Mutations in an antibody Fv directed at ferrous iron transport protein A

The Fv covers a surface of ferrous iron transport protein A from Eubacteriales that is formed by the N-terminal segment, the short helix and loop that follow it, and a strand near the C terminus. Hydrophobic side chains lie there among positively charged ones. All structures and changes in binding described here come from prediction, not measurement.

Target sequence: MKGIYIPLNRVKTGQTCIVQELNATGPERRRMLDLGFIKDTEVKVMRRSPLGDPTAYFIRNTIIALRKEEASKILVKVNS

Starting Fv: VH: EVQLQESGAELMKPGASVKISCKATGYTFTSYNIEWIKQRPGHSLEWIGEIKPKTGKTYYNEKVKGKVTFTADASSNTAYMQLSSLTSEDSAVYYCARELSVMDYWGQGTTLTVSS VL: DIELTQSPATLSVTPGDSVSLSCRASQSEVDVTHWYQQKSHESPRLLIKYTDERESGIPSRFSGSGSGTDFTLSINSVETEDFGVYFCQQSGPNTTTFGGGTKLDIK

The two are predicted to dock like this:
């Protein structure tokens, strides 16, 4: 399968995806790497807040909340 | 600046083969996929397929399987599409486009005319 | 495979009119659509990515919206440079699909 590549914020709730590239720079990039958004890491979209932002993501056995602006800088591959 | 430069127009006879090139500049060639798109005059865009230059993996529209072959040469930053057993149905403009999640840069197009 | 149906096929307008172009998907795994503009004798140009995000350099009169299977490209106050054909596009797991296009013509 060639796969579907989209920013993490566009992945539907309940789907699992794999980190491909991190487009963040500077301190934001370091923070995302420290949180585990490293190439080939699995991420599951848990749920969105009632207002639609932020969204909870399951990564490396931890739940991390990201705003749309943050998640949009994480390119992922979705294989369902 | 990102640029995709395609090879020049081709006039071919039925039954021949042709190889169209797409030379990439201004970015890391192996970090992006190359998509190939066909457009017959007055028609919509038709996806032909994709090559991943990093791995050499190819994916073809089922309609063109057996007709088309993609290759990529990372040393020259060039992707290639070969069309075989040409017919008049192959007359079209052929685009290459760079893609990681969306086709953000397109080549100028290569016009292929197949006539007797 | 995903099928994308664009409507109308042709839309005739006067500069200054506001328009909406429709793209409907037969299915979508991630419900994300991109929009391209193609002027006469030119390559397609990316306008809107990820359903609602304008590409760099695209005028703010262009906007995208939609979810599920229904997607819209809106042009607020059409300018003469906007005439051409507009295509929606989605990627599936194994394929990429374009809509049939909507031609935006001068009335």
């Amino acid at each position: 399968m060639k796969g579907i590549y989209i920013p993490l914020n566009r992945v539907k709730t309940g789907q699992t995806c794999i980190v491909q590239e991190l487009n963040a720079t500077g301190p934001e990039r370091r923070r995302m790497l420290d949180l585990g958004f490293i190439k080939d890491t699995e991420v599951k979209v848990m749920r969105r807040s009632p207002l639609g932002d932020p969204t909870a993501y399951f990564i490396r056995n931890t739940i991390i909340a990201l705003r749309k602006e943050e998640a949009s800088k994480i390119l992922v591959k979705v294989n369902s | 600046e990102v640029q995709l430069q395609e090879s020049g127009a081709e006039l071919m006879k039925p039954g021949a083969s042709v190889k169209i090139s797409c030379k990439a500049t201004g970015y890391t060639f192996t970090s992006y996929n190359i998509e190939w798109i066909k457009q017959r005059p007055g028609h919509s865009l038709e996806w032909i397929g994709e090559i991943k230059p990093k791995t050499g993996k190819t994916y073809y529209n089922e309609k063109v399987k057996g007709k088309v072959t993609f290759t990529a040469d990372a040393s020259s930053n060039t992707a290639y599409m070969q069309l075989s057993s040409l017919t008049s149905e192959d007359s079209a403009v052929y685009y290459c486009a760079r893609e990681l999640s969306v086709m953000d840069y397109w080549g100028q197009g290569t016009t292929l005319t197949v006539s007797s | 495979d995903i099928e994308l149906t664009q409507s109308p096929a042709t839309l005739s307008v006067t500069p200054g009119d506001s328009v909406s172009l429709s793209c409907r998907a037969s299915q979508s795994e991630v419900d994300v659509t991109h929009w391209y503009q193609q002027k006469s004798h030119e390559s397609p140009r990316l306008l809107i990515k990820y359903t609602d995000e304008r590409e760099s350099g695209i005028p703010s009169r262009f906007s995208g919206s939609g979810s599920g299977t229904d997607f819209t490209l809106s042009i607020n106050s059409v300018e003469t440079e906007d005439f051409g054909v507009y295509f929606c596009q989605q990627s599936g797991p194994n394929t990429t699909t374009f809509g049939g296009g909507t031609k935006l013509d001068i009335k």

Numbering is sequential along each chain and follows no antibody scheme. Fv residues carry the prefix VH or VL, and those without a prefix belong to the target. Each mutant is made from and compared with the parent, the best design up to that point.

The first mutation, VL V30M, replaces a CDR-L1 valine that rests against I4, I6 and V78. This mutant should bind the target less avidly than the parent and is not kept. Methionine retains only the I4 contact, which suggests that the compact, branched valine fits this hydrophobic patch better. Elsewhere, VH E50 and VH K52 settle against K2, but the salt bridge from VH E50 to K2 is lost.

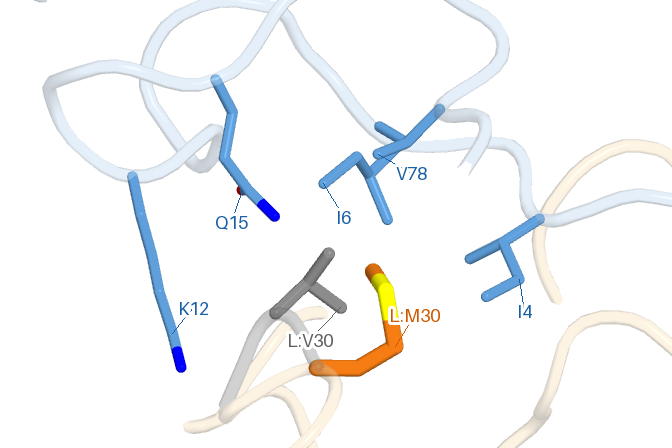
VL V30M is shown near I4, I6 and V78, with the old side chain gray, the new one orange and target residues blue. Dashes in these pictures mark polar contacts in a single prediction; the text follows the consensus of the predictions, so the two can differ.

VH L100I alters the CDR-H3 leucine that contacts L75, and the accompanying VL D52Y replaces a CDR-L2 aspartate that forms a salt bridge with R10. With both, the Fv is predicted to grip the target far worse, so the parent stands. The complex cannot be modelled reliably, and the lost charge, added bulk and altered branching all remain possible causes.

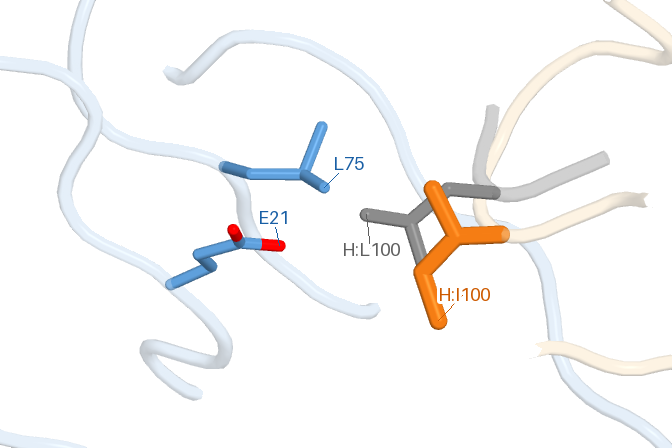
VH L100I is shown with target residues E21 and L75.

VL D31L and VL Y50W together change a CDR-L1 aspartate lying against K12 and a CDR-L2 tyrosine that contacts P7 and R10 and hydrogen bonds to the R10 backbone. The prediction classifies this mutant as strongly affinity-reducing, and it is discarded. No dependable binding geometry emerges, so contacts cannot show which mutation is responsible.

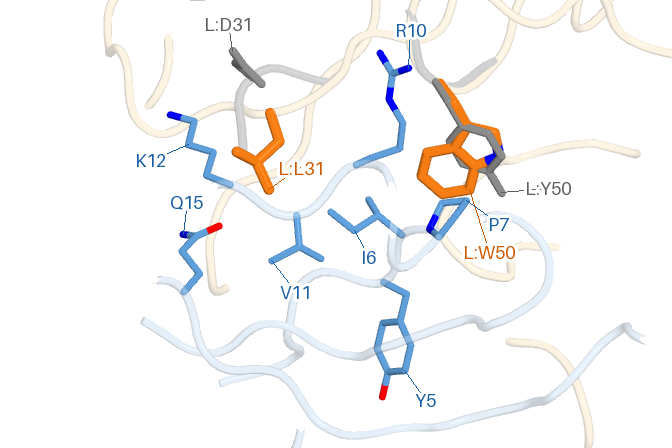
VL D31L and VL Y50W are overlaid on the parent's pose near P7, R10 and K12.

VL D52V removes the carboxylate paired with R10, while VL T96V removes a CDR-L3 hydroxyl at a position that hydrogen bonds to K2. Computed affinity turns out much lower, and neither is retained. VL V52 has no stable target contact, VL V96 only grazes K2, and VL Y50 loses both its packing and its hydrogen bond with R10. Valine cannot supply either polar interaction, although the share of each loss is unresolved.

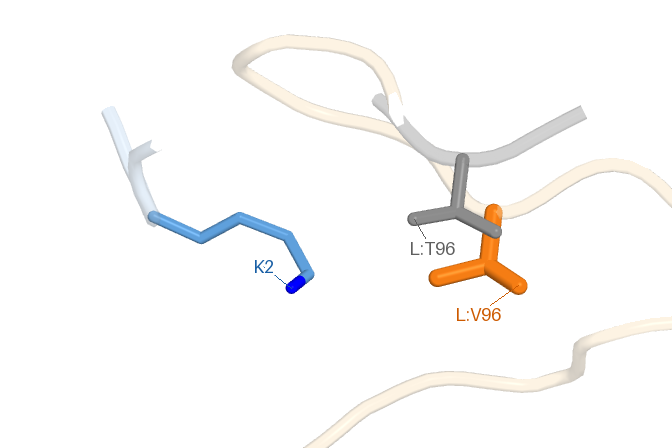
VL T96V is shown with target residue K2.

VH Y59F takes the hydroxyl from a CDR-H2 tyrosine that covers M1 and K2, and VL T95V replaces a CDR-L3 threonine at the edge of K2. In the model, the pair seems inconsequential for binding, and the parent is unchanged. Both new residues keep the old contacts, so the two hydroxyls appear dispensable. VL E53 gains a salt bridge to R10 as VH E50 loses its bridge to K2.

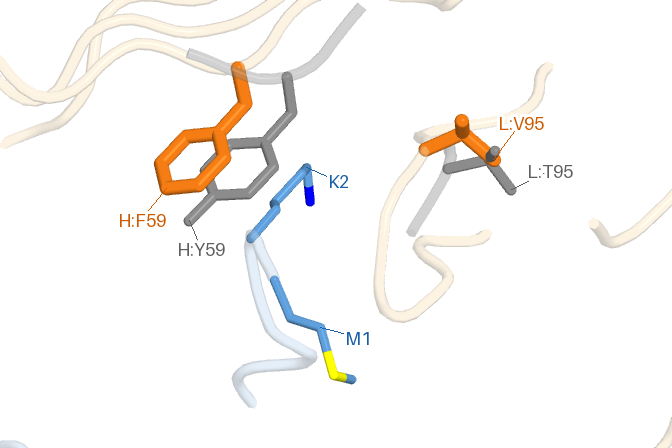
VH Y59F and VL T95V are shown with M1 and K2.

In CDR-L3, VL G92S changes a glycine that lightly contacts K2, G3 and I4, and VL N94D changes an asparagine lying against M1. This mutant should bind about as well as the parent and is not carried forward. VL S92 makes a backbone hydrogen bond with K2, whereas VL D94 only brushes M1 and K2. VH E50 trades its salt bridge to K2 for simple packing, joined by VH K52. These gains and losses may cancel.

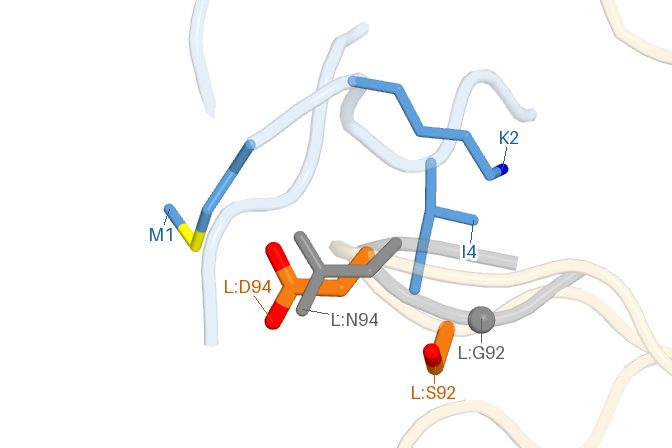
VL G92S and VL N94D are shown with M1, K2 and I4.

VH E50R reverses the charge of the CDR-H2 glutamate paired with K2, and VH L100S puts a small polar residue in place of the leucine on L75. With these mutations, the Fv is expected to hold the target far more weakly, and both are dropped. Its placement on the target is uncertain. Repulsion from K2 and loss of hydrophobic contact with L75 are both plausible reasons.

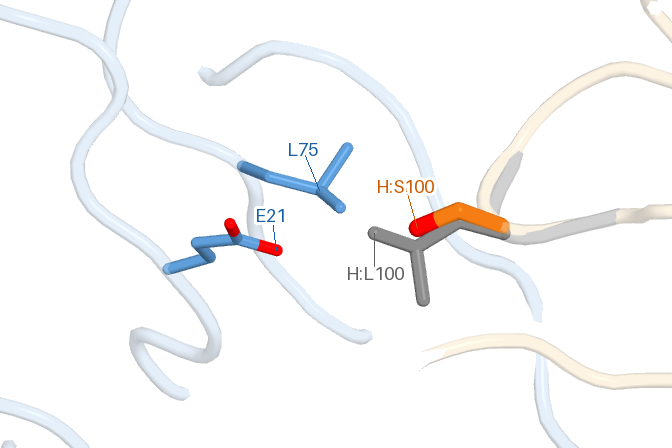
VH L100S is overlaid on the parent's pose beside E21 and L75.

VL Y50W is next made alone, replacing the tyrosine that engages P7 and R10. It is classified by prediction as strongly affinity-reducing and is set aside. No reliable complex is obtained, but this mutation is enough to account for the earlier result with VL D31L. The larger indole may not fit, and it lacks the tyrosine hydroxyl.

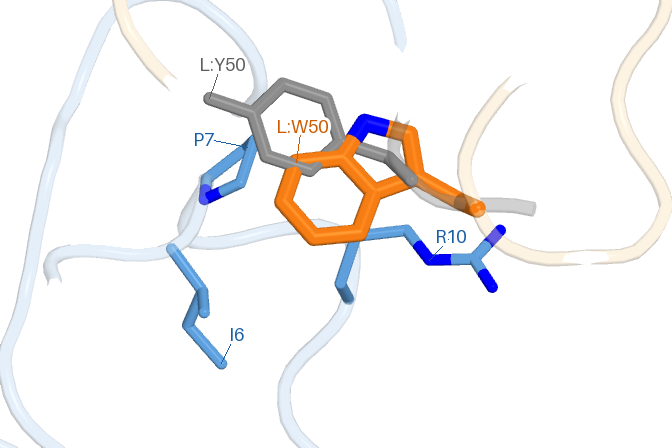
VL Y50W is shown with I6, P7 and R10.

VL Y50G removes the same side chain from P7 and R10 altogether. Predicted affinity turns out far lower, so the tyrosine stays. The binding geometry is again undefined. Since both a larger ring and no ring fare badly, the site probably depends on tyrosine's particular shape and hydrogen bonding.

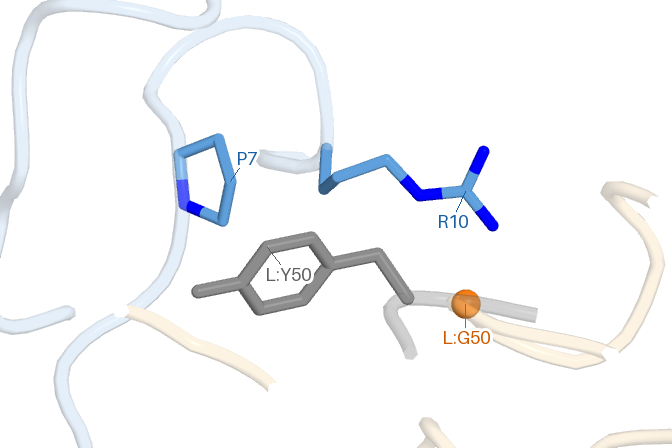
VL Y50G is shown with P7 and R10.

VL D52S exchanges the aspartate paired with R10 for a small, neutral, polar residue. Placed in the parent, it seems unfavorable to predicted binding and is not adopted. Serine still hydrogen bonds to R10, but VL Y50 no longer lies against R10, nor VL D31 against K12, while VH S101 gains contact with L75. A neutral hydrogen bond apparently does not make up for the charge pair.

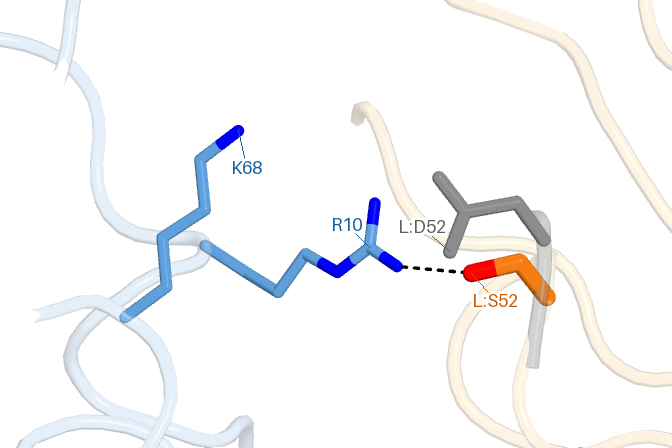
VL D52S is shown with R10 and K68.

VL P93Y replaces a CDR-L3 proline that contacts M1 and I4 and forms backbone hydrogen bonds with K2 and G3. The mutant should bind the target more avidly than the parent, and it becomes the new parent. Tyrosine preserves those interactions, extends to V78, N79 and S80, and hydrogen bonds to Q15. Elsewhere, VL D31 gains a salt bridge to K12 and VH E50 adds packing with K2, while VL T96 loses its hydrogen bond to K2. The benefit probably comes from one large side chain spanning both termini of the target.

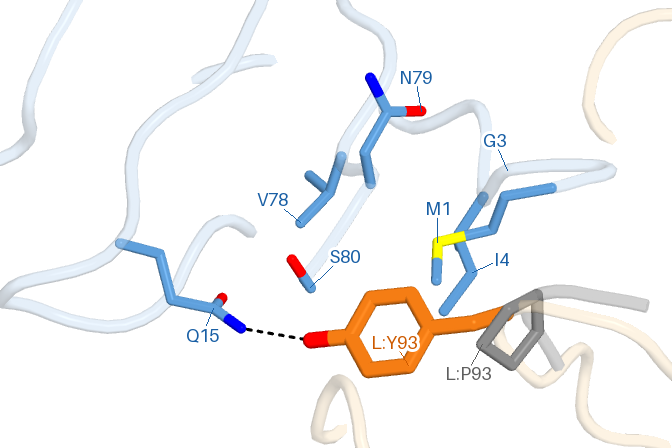
VL P93Y is shown with M1, I4, Q15, V78, N79 and S80.

In this background, VH L100I changes the leucine on L75, and VL D31A trims the aspartate now paired with K12. With both, the modelled Fv grips the target worse, and neither is kept. Isoleucine still contacts L75, but alanine scarcely reaches K12, and VL E29 loses its backbone hydrogen bond with Q15. The contacts point toward a loosened CDR-L1, though neither mutation is tested alone.

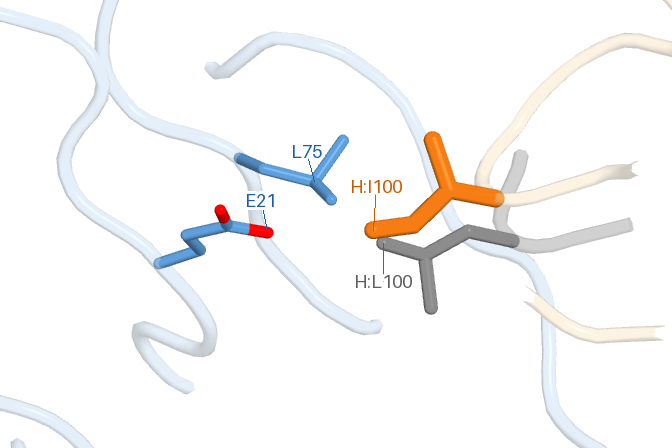
VH L100I is shown beside E21 and L75.

VL Y50Q replaces the tyrosine on P7 and R10, and VL T51E adds a charge at its CDR-L2 neighbor, which has no lasting target contact. The computed classification is strongly affinity-reducing, and the parent is retained. No trustworthy structure results. Loss of the ring would fit the other substitutions of VL Y50, but the glutamate may also contribute.

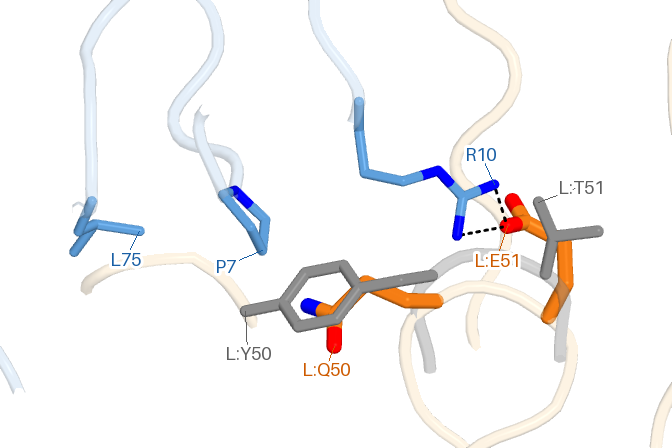
VL Y50Q and VL T51E are shown with P7, R10 and L75.

VH S101A alters the CDR-H3 serine lying against Y5, and VL D52R reverses the charge that pairs with R10. Affinity is predicted to be much lower, and the mutant is discarded. Alanine keeps the Y5 contact, whereas VL R52 brings a positive charge close to R10, making repulsion the likelier cause. VL D31 lets go of K12, VL E29 loses its bond to Q15, and VH K54 nears the like-charged K39, although VL T96 regains its hydrogen bond to K2.

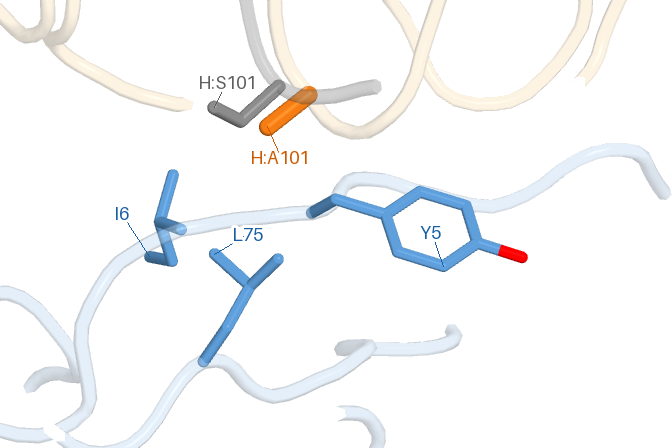
VH S101A is shown with Y5, I6 and L75.

VH Y59R substitutes arginine for the aromatic residue over M1 and K2. It seems highly unfavorable to modelled binding and is not retained. The Fv cannot be placed with confidence. Because phenylalanine is tolerated here in an earlier mutant, the likely problem is loss of the ring, a positive charge beside K2, or both.

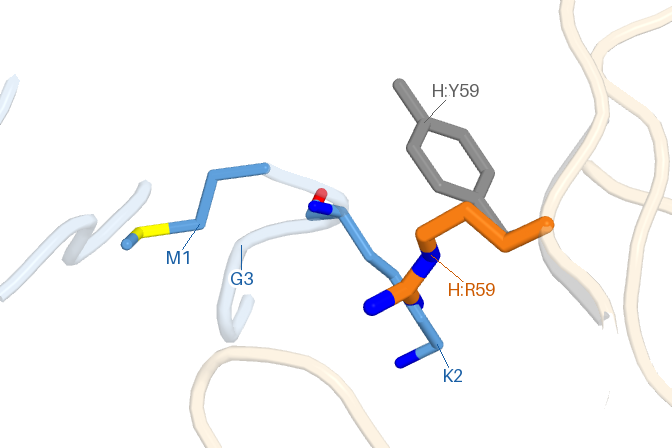
VH Y59R is overlaid on the parent's pose near M1, K2 and G3.

VL D31G removes the side chain paired with K12, and VL G92R adds a long basic one where glycine skims K2, G3 and I4. This mutant should bind far less avidly than the parent, which stays in place. Without a well-defined complex, the cause is open. Arginine may crowd the target's N-terminal segment or repel K2, adding to the loss of the K12 salt bridge.

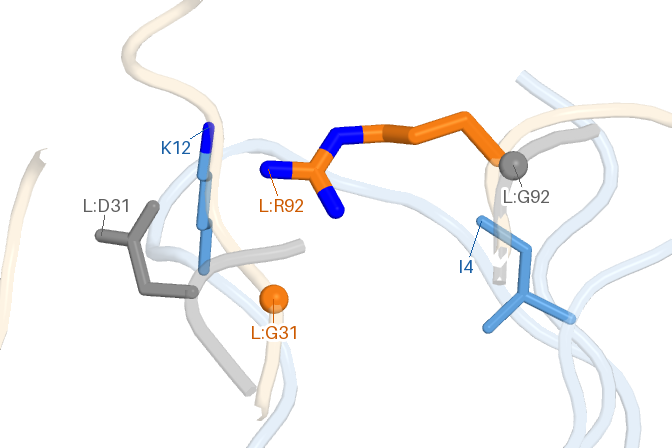
VL D31G and VL G92R are overlaid on the parent's pose near I4 and K12.

VH K52R changes a CDR-H2 lysine in marginal contact with K2 and Y5, and VL S91P changes a CDR-L3 serine in marginal contact with K2 and I4. With both, the Fv is predicted to grip the target better, and this mutant becomes the parent. VH R52 lies against Y5 and hydrogen bonds to it and to the K2 backbone, while VL P91 rests on I4. These additions appear to outweigh the arginine's proximity to K77 and the loss of the salt bridge between VL D31 and K12. Neither mutation can be credited separately.

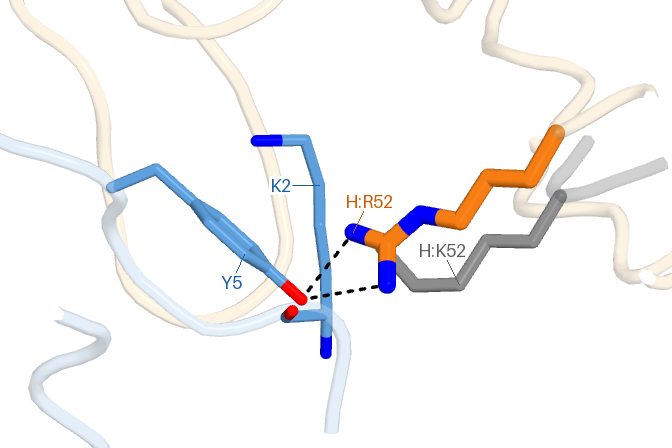
VH K52R is shown with K2 and Y5.

The best design overall carries VH K52R, VL S91P and VL P93Y. It is predicted to bind better than the starting Fv, and its interface is modelled with confidence.

Final Fv: VH: EVQLQESGAELMKPGASVKISCKATGYTFTSYNIEWIKQRPGHSLEWIGEIRPKTGKTYYNEKVKGKVTFTADASSNTAYMQLSSLTSEDSAVYYCARELSVMDYWGQGTTLTVSS VL: DIELTQSPATLSVTPGDSVSLSCRASQSEVDVTHWYQQKSHESPRLLIKYTDERESGIPSRFSGSGSGTDFTLSINSVETEDFGVYFCQQPGYNTTTFGGGTKLDIK

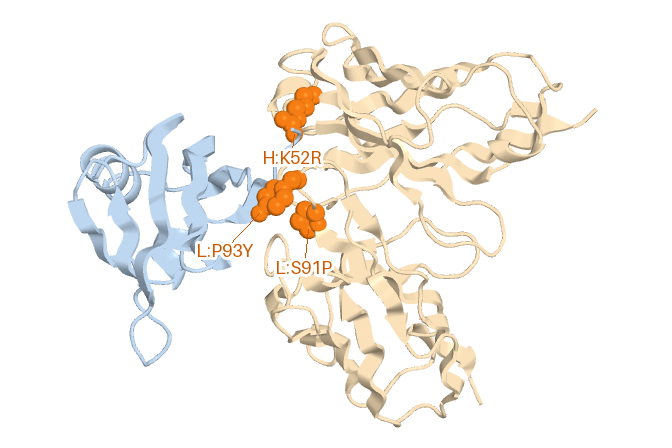
The final complex is shown with the target pale blue, the Fv pale orange and the side chains introduced by VH K52R, VL S91P and VL P93Y as orange spheres.

The predictions favor a binder that follows the target's N-terminal segment closely and holds R10 with both a ring and a negative charge. Tyrosine at VL 93 keeps backbone hydrogen bonds to K2 and G3 while reaching Q15 and the C terminus. Arginine at VH 52 and proline at VL 91, favored as a pair, add contacts with K2, I4 and Y5. Around P7 and R10, the preferred residues are tyrosine at VL 50 and aspartate at VL 52. A compact hydrophobic side chain suits VL 30 against I4 and I6, and an aromatic ring, with or without a hydroxyl, suits VH 59 beside K2. Leucine at VH 100 against L75 and aspartate at VL 31 against K12 also appear worth keeping, although that evidence comes only from double mutants.

The predictions disfavor replacing VL Y50, neutralizing or reversing VL D52, and lengthening VL V30 to methionine. On this basic surface, added positive charge is also a risk. Mutants with arginine at VH 50, VH 59, VL 52 or VL 92 all fare much worse, and the one arginine that is retained replaces a lysine and finds specific hydrogen-bonding partners.